# Designing a minibinder against the copper resistance protein CopC

Target, CopC from Mycolicibacterium: MKPLRWMTAATVMTATAVLTPAIASAHDWVVATTPAENSTGPSPTQVSITYNEAVKNPEIWVIGPDHAEWTTGELKGSGASYSVALRPALIPGEYIVHWHNTSADGDEVHSQWSFTVG

Starting binder, 82 residues: QLSREEIKRVLRRHLPESEYREVIRALDLEGAFYSDDEYYRAYWRVRRLYRAVSRSGKDPALAEQLERVLRAIRERHARARQ

Computed backbone of the complex, before any changes:
């Protein structure tokens, strides 16, 4: 069920000058993140994710280069889009954002992305 | 920081048996086998419990113990990756 939903979106793009199978190969659950995956930038105050569909029981947490959890407060959002605040004064280095949810058909789904504070 | 036996005692008292076994199996594999997915799942289960207890406000001592368990899991994971 869940693989078919994101793969369907990829198929729709073939009629234009798009010769990229990137949408087909982006069988990820994720449409967008902030900070962007593998980006380097200033200290954010939150992280966010938009999934390819509405999800149940979303969870997000962030582990820093010091191996501490930097997530603070409650998850915000609904449907397909969620965010969570980070503790202030992020130290420079790589942060790993973990996410977990329950798909519409009841599967537990999890993965991660990273960003760097430079 | 908590010893391995202290972690097991806290988790045994507060997790269903099947979840306890899953978490402990992942923690015990540090010396023989390591999987990021195993540590992710163990951390997630303890984190869920920690957040539920914290939101309830009914057992702040347990919430504190679980936060220490989470820190211990993160520290062990970091060491295993070096």

The site lay across a strand surface of the target, where Trp61, His100 and His110 offered flat rings beside the acidic Glu59. Neighboring target loops presented His67, Ala68, Glu69, Gly73 and Glu74. The binder met this site mainly with helix 3, supported by helix 4.

All structures and binding effects described here came from computation, not experiment. Each variant was built on the current lead, initially the starting binder, and every replacement refers to a binder residue.

## Helix 3 across the strands and loops

Given Tyr40Gln/Trp44His, binding was predicted to stay about level. Gln40 still rested against target Trp61 and His110, exchanging the tyrosine's hydrogen bond to target His100 for bonds to the backbone of Trp99 and Ser111. His44 kept the hydrogen bond to target Glu59 and still lay against Trp61 and His100. Binder Arg48 left Glu59, while binder Arg45 gained a salt bridge to target Glu108. Gains and losses apparently balanced, and the lead was unchanged.

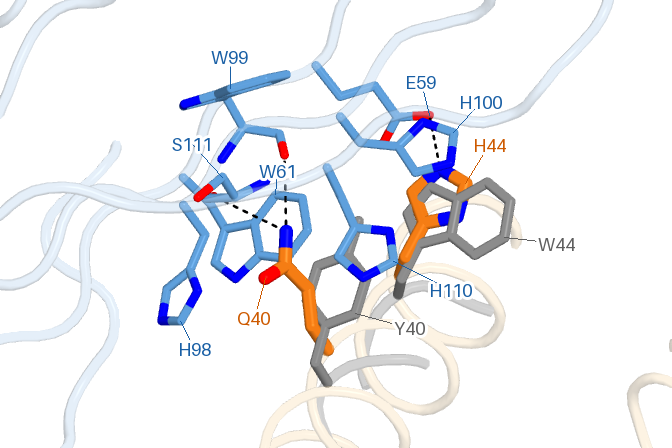
Tyr40Gln/Trp44His near target Glu59, Trp61, His100 and His110, with old side chains gray, new ones orange and target residues blue. Throughout, dashed lines are the polar contacts of just the one model drawn; the text goes by what most predictions agree on, which may be fewer bonds.

The variant Trp44Glu/Arg47Trp fell far short of the current lead in the prediction, with no reliable binding pose. Trp44 had covered target Glu59, Trp61 and His100, while Arg47 had lain along Trp61 and paired with Glu69. Adding an acid and removing a positive charge beside these target glutamates probably created repulsion.

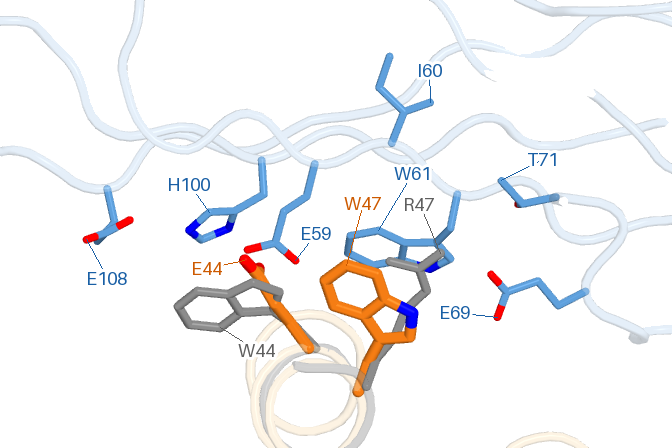
Trp44Glu/Arg47Trp, overlaid on the lead's pose, near target Glu59, Trp61, Glu69 and His100.

With Ser54Ala/Arg55Ala applied, the hold on the target was expected to weaken. Ser54 had made no lasting contact, but Arg55 had formed a salt bridge with target Glu74, which alanine could not replace. Binder Arg51 also lost its hydrogen bond to the backbone of target Gly73, suggesting that the two arginines secured this loop together.

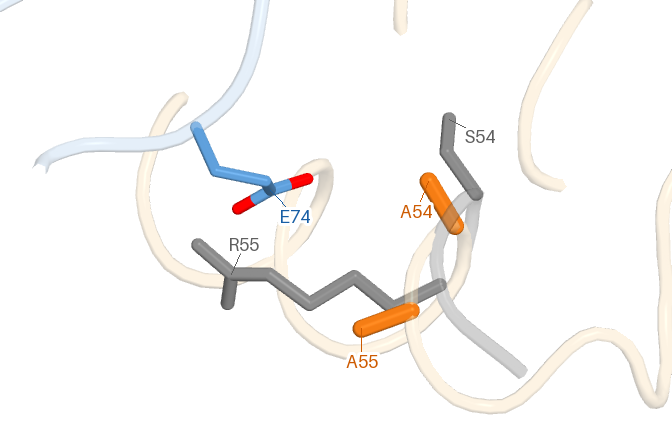
Ser54Ala/Arg55Ala near target Glu74.

The computed consequence of Tyr40His/Trp44Arg was much weaker binding, and the model could not place the binder with confidence. Both original aromatics had covered target Trp61. Changing these same positions to glutamine and histidine had been tolerated, so losing the large rings was not a sufficient explanation. Perhaps the long, charged arginine fitted poorly over the target's rings.

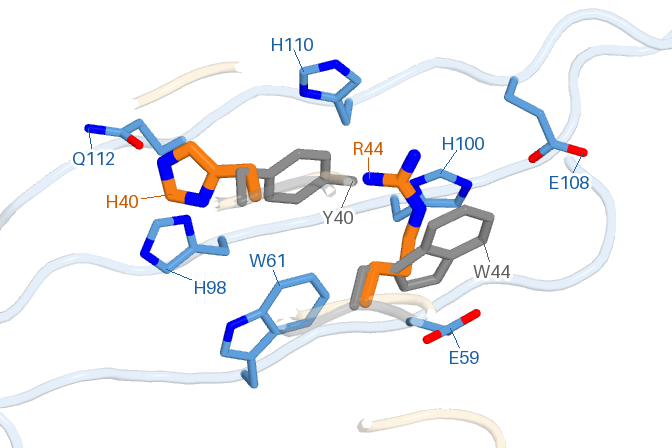
Tyr40His/Trp44Arg, overlaid on the lead's pose, near target Glu59, Trp61, His100 and His110.

## The Trp61 surface and its margins

Predicted binding dropped sharply with Tyr43Ser/Trp44Gln/Arg47Asn/Arg74Ala, and no dependable pose emerged. Tyr43, Trp44 and Arg47 had all leaned on target Trp61, and Tyr43 and Arg47 had also engaged Glu69. Binder Arg74 had hydrogen-bonded to the backbone of target His67. The smaller side chains probably covered too little of this surface, though no single replacement could be blamed.

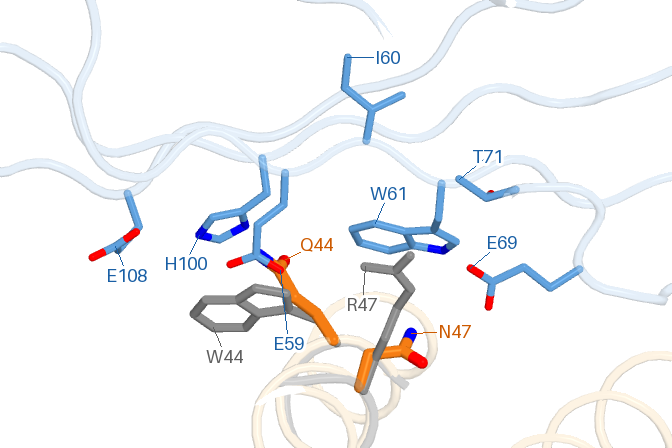
Trp44Gln and Arg47Asn, overlaid on the lead's pose, near target Glu59, Trp61 and Glu69.

Asp37Ala/Arg48Phe/Arg51Ile/Arg55His underperformed the current lead in the model, and the binder settled into a different pose. The hydrogen bond from Asp37 to target His110 disappeared, as did the salt bridges from Arg51 and Arg55 to target Glu74. Phe48 now touched target Glu108 instead of Glu59, and Ile51 met target Asn57. The lost polar contacts may have helped hold helix 3 in register.

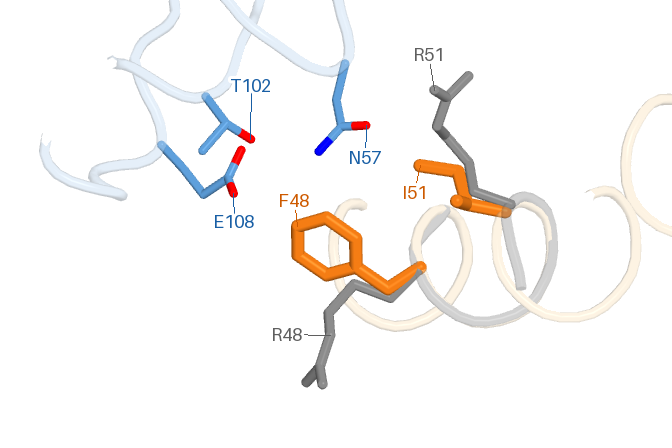
Arg48Phe and Arg51Ile near target Asn57, Thr102 and Glu108, with the old binder overlaid on the variant's pose.

When Asp37Tyr/Tyr40Lys/Trp44Asp/Ala78Leu was introduced, the association was predicted to weaken greatly, leaving the pose uncertain. Charged groups replaced the aromatics over target Trp61, with Asp44 likely close to the like-charged Glu59. The variant also removed the acid that bonded to target His110 and added bulk where Ala78 had met target His67.

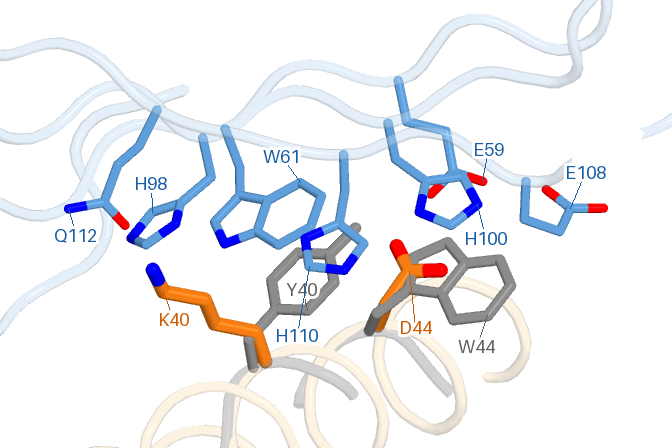
Tyr40Lys and Trp44Asp, overlaid on the lead's pose, near target Glu59, Trp61, His100 and His110.

Trp44Phe/Arg47Phe/Arg55Trp/Arg74Gln resulted in far weaker modelled binding and no trustworthy pose. Aromatic rings might have stacked on the target, but they could not reproduce the salt bridges of Arg47 and Arg55 to target Glu69 and Glu74. With binder Arg74 also gone, the result said little about phenylalanine at position 44 alone.

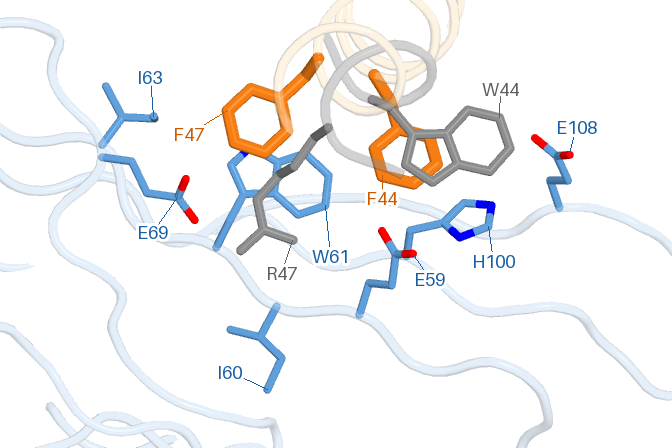
Trp44Phe and Arg47Phe near target Glu59, Trp61, Glu69 and His100.

## Helix 4 and the loop contacts

Given Ile7Leu/Ser35Ala/Ile73Phe/Ala78Glu, computed binding fell steeply. Positions 7, 35 and 73 had no persistent contact with the target before or after. Glu78 touched target His67 as alanine had, and binder Arg45 even gained a salt bridge to target Glu108. The contacts did not explain this loss.

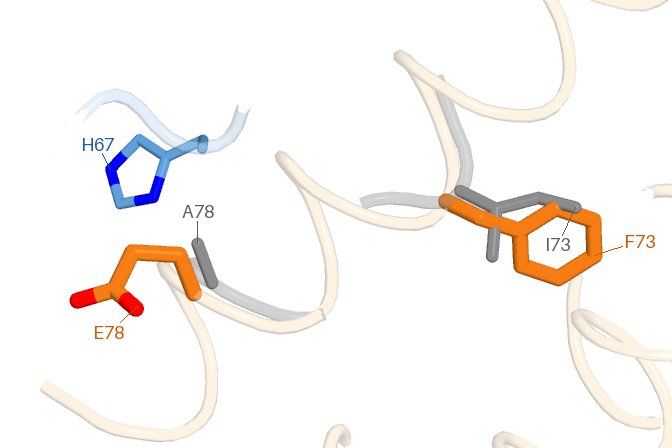
Ile73Phe and Ala78Glu with target His67, with the old binder overlaid on the variant's pose.

Against the current lead, Tyr43Lys/Arg74Asp was predicted to fare much worse, and it bound in another pose. Position 43 left target Trp61 and Glu69 for His110. Position 74 left target His67 and Ala68 and only grazed Gln112. The original pair had probably helped fix the binder's orientation against this loop.

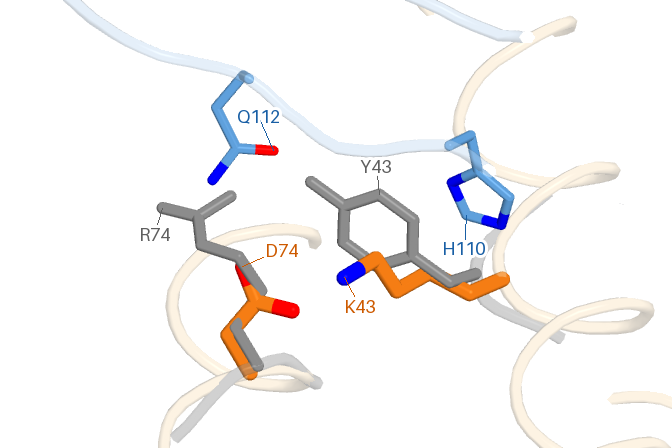
Tyr43Lys/Arg74Asp near target His110 and Gln112, with the old binder overlaid on the variant's pose.

Once Tyr43Glu/Arg47Phe/Arg51Lys/Arg74Met was applied, binding was expected to weaken severely, and no convincing pose was found. Target Glu69 lost both the tyrosine hydroxyl and the arginine that had engaged it, and was offered another acid instead. Lys51 preserved a positive charge, but its merit could not be judged amid the other changes.

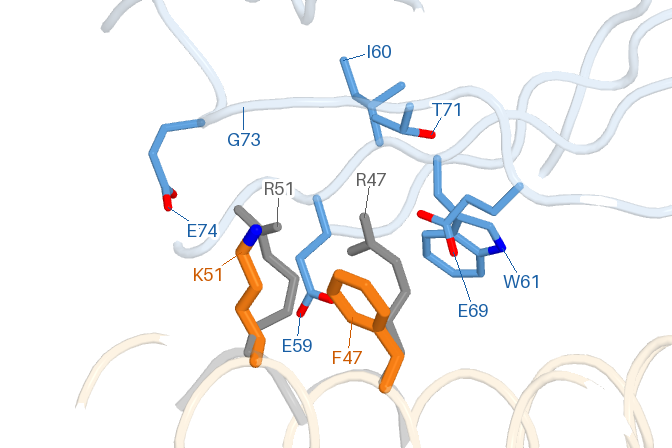
Arg47Phe and Arg51Lys, overlaid on the lead's pose, near target Trp61, Glu69, Gly73 and Glu74.

The predicted effect of Asp37Ser/Arg55Ala/Asp59Asn/Pro60Ala was weaker binding. Ser37 merely brushed target His110, where aspartate had made a hydrogen bond, and Ala55 again gave up the salt bridge to target Glu74. Binder positions 59 and 60 made no steady contact in either form, so the losses along helix 3 were the likelier cause.

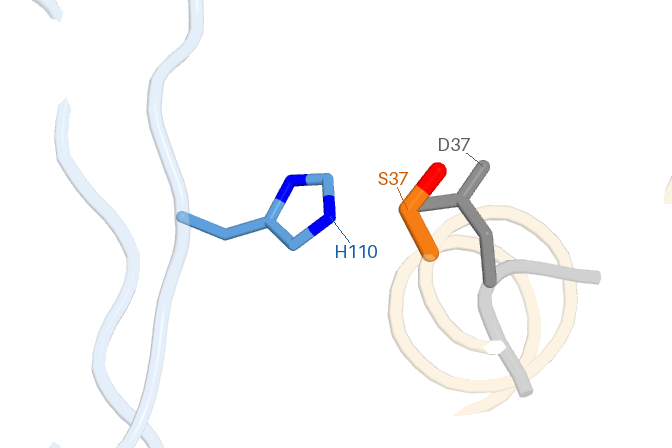
Asp37Ser beside target His110.

## The histidine patch and neighboring contacts

With Ser18Glu/Leu29Ala/Tyr40Phe/Arg41Phe, predicted binding rose, and this variant became the current lead. Phe40 gave up the hydroxyl's hydrogen bond but packed against target Trp61, Trp99, His100 and His110. Phe41 also lay against His110, whereas Arg41 had made no stable contact. Broader nonpolar coverage of the target's rings plausibly drove the gain, although the replacements at 18 and 29, which made no steady contact, could also have contributed.

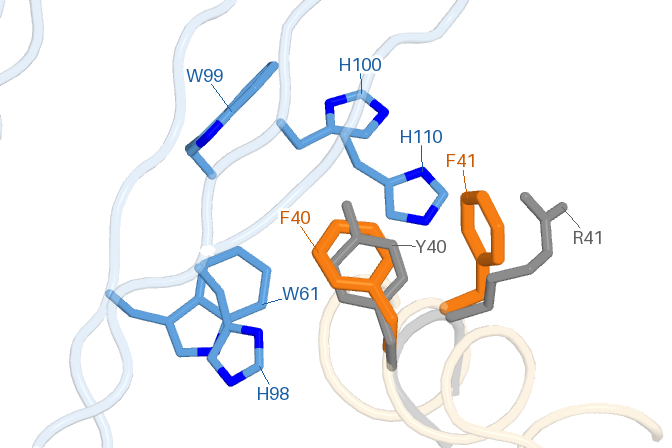
Tyr40Phe and Arg41Phe near target Trp61, His98, Trp99, His100 and His110.

Glu19Asp/Phe41Ile/Tyr50Asp/Ser56Asp ranked far below the current lead in predicted binding and yielded no reliable pose. Only Phe41 had steadily touched the target, and branched isoleucine may have matched His110 less well than a flat ring. Yet the starting binder had docked without that contact, so the new aspartates may also have disturbed the binder's helices or repelled the acidic site.

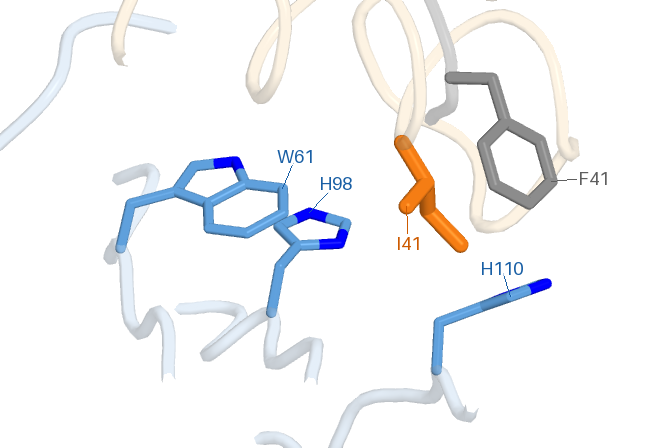
Phe41Ile near target Trp61, His98 and His110.

When Ser3Met/Trp44Leu was applied, binding was predicted to strengthen, and the variant took over as the current lead. Leu44 kept the packing on target Trp61 and His100 but no longer engaged Glu59. Binder Arg48 now formed a salt bridge with that glutamate, and Phe40 gained contact with target His98. The smaller leucine may have let its neighbors settle more favorably. Met3 made no lasting contact, though its effect was not tested separately.

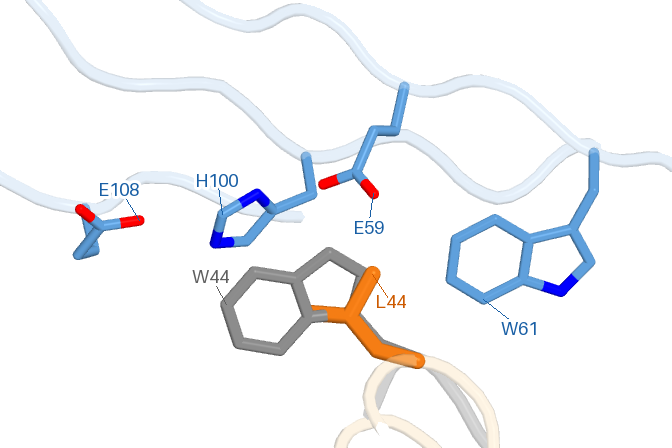
Trp44Leu near target Glu59, Trp61, His100 and Glu108.

The modelled consequence of Arg47Gly/Arg48Gln/Arg55Lys/Arg74Leu was greatly weakened binding, without a well-defined pose. Arg47, Arg48 and Arg55 had paired with target Glu69, Glu59 and Glu74, respectively, while binder Arg74 had touched target Ile63, His67 and Ala68. Only Lys55 kept a charge, and glycine could also have loosened helix 3. The nonpolar center apparently could not compensate.

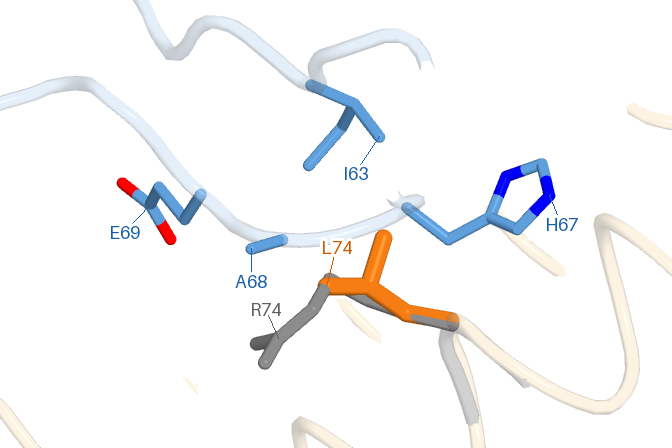
Arg74Leu, overlaid on the lead's pose, near target Ile63, His67, Ala68 and Glu69.

## The whole interface

The best design carried Ser3Met/Ser18Glu/Leu29Ala/Tyr40Phe/Arg41Phe/Trp44Leu. Its predicted binding was far better than that of the starting binder, and its interface was modelled with confidence.

Final binder: QLMREEIKRVLRRHLPEEEYREVIRALDAEGAFYSDDEYFFAYLRVRRLYRAVSRSGKDPALAEQLERVLRAIRERHARARQ

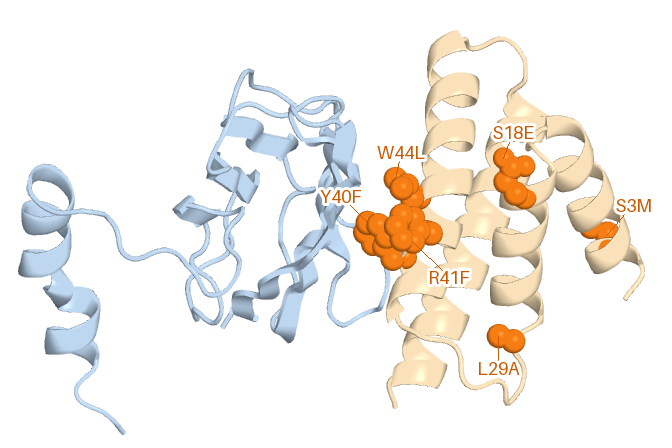
The final complex, with the target pale blue, the binder pale orange and side chains that differ from the start as orange spheres.

The predictions favored a nonpolar center over target Trp61 and the histidines, with phenylalanine at binder positions 40 and 41 and leucine at 44. Neutral polar residues at 40 and 44 were tolerated in one pairing, but every variant placing a charge at either position fared badly.

Around that center, the predictions favored Tyr43 and Arg47 against target Trp61 and Glu69, Arg48 beside target Glu59, and Arg51 and Arg55 reaching target Glu74. The best design also kept Asp37 bonded to target His110, and Arg74 and the small Ala78 against the His67 loop. Because replacements came in groups, these individual preferences remained inferences. The changes to avoid were removing those arginines, trading them for nonpolar bulk, or setting acids opposite the target's glutamates.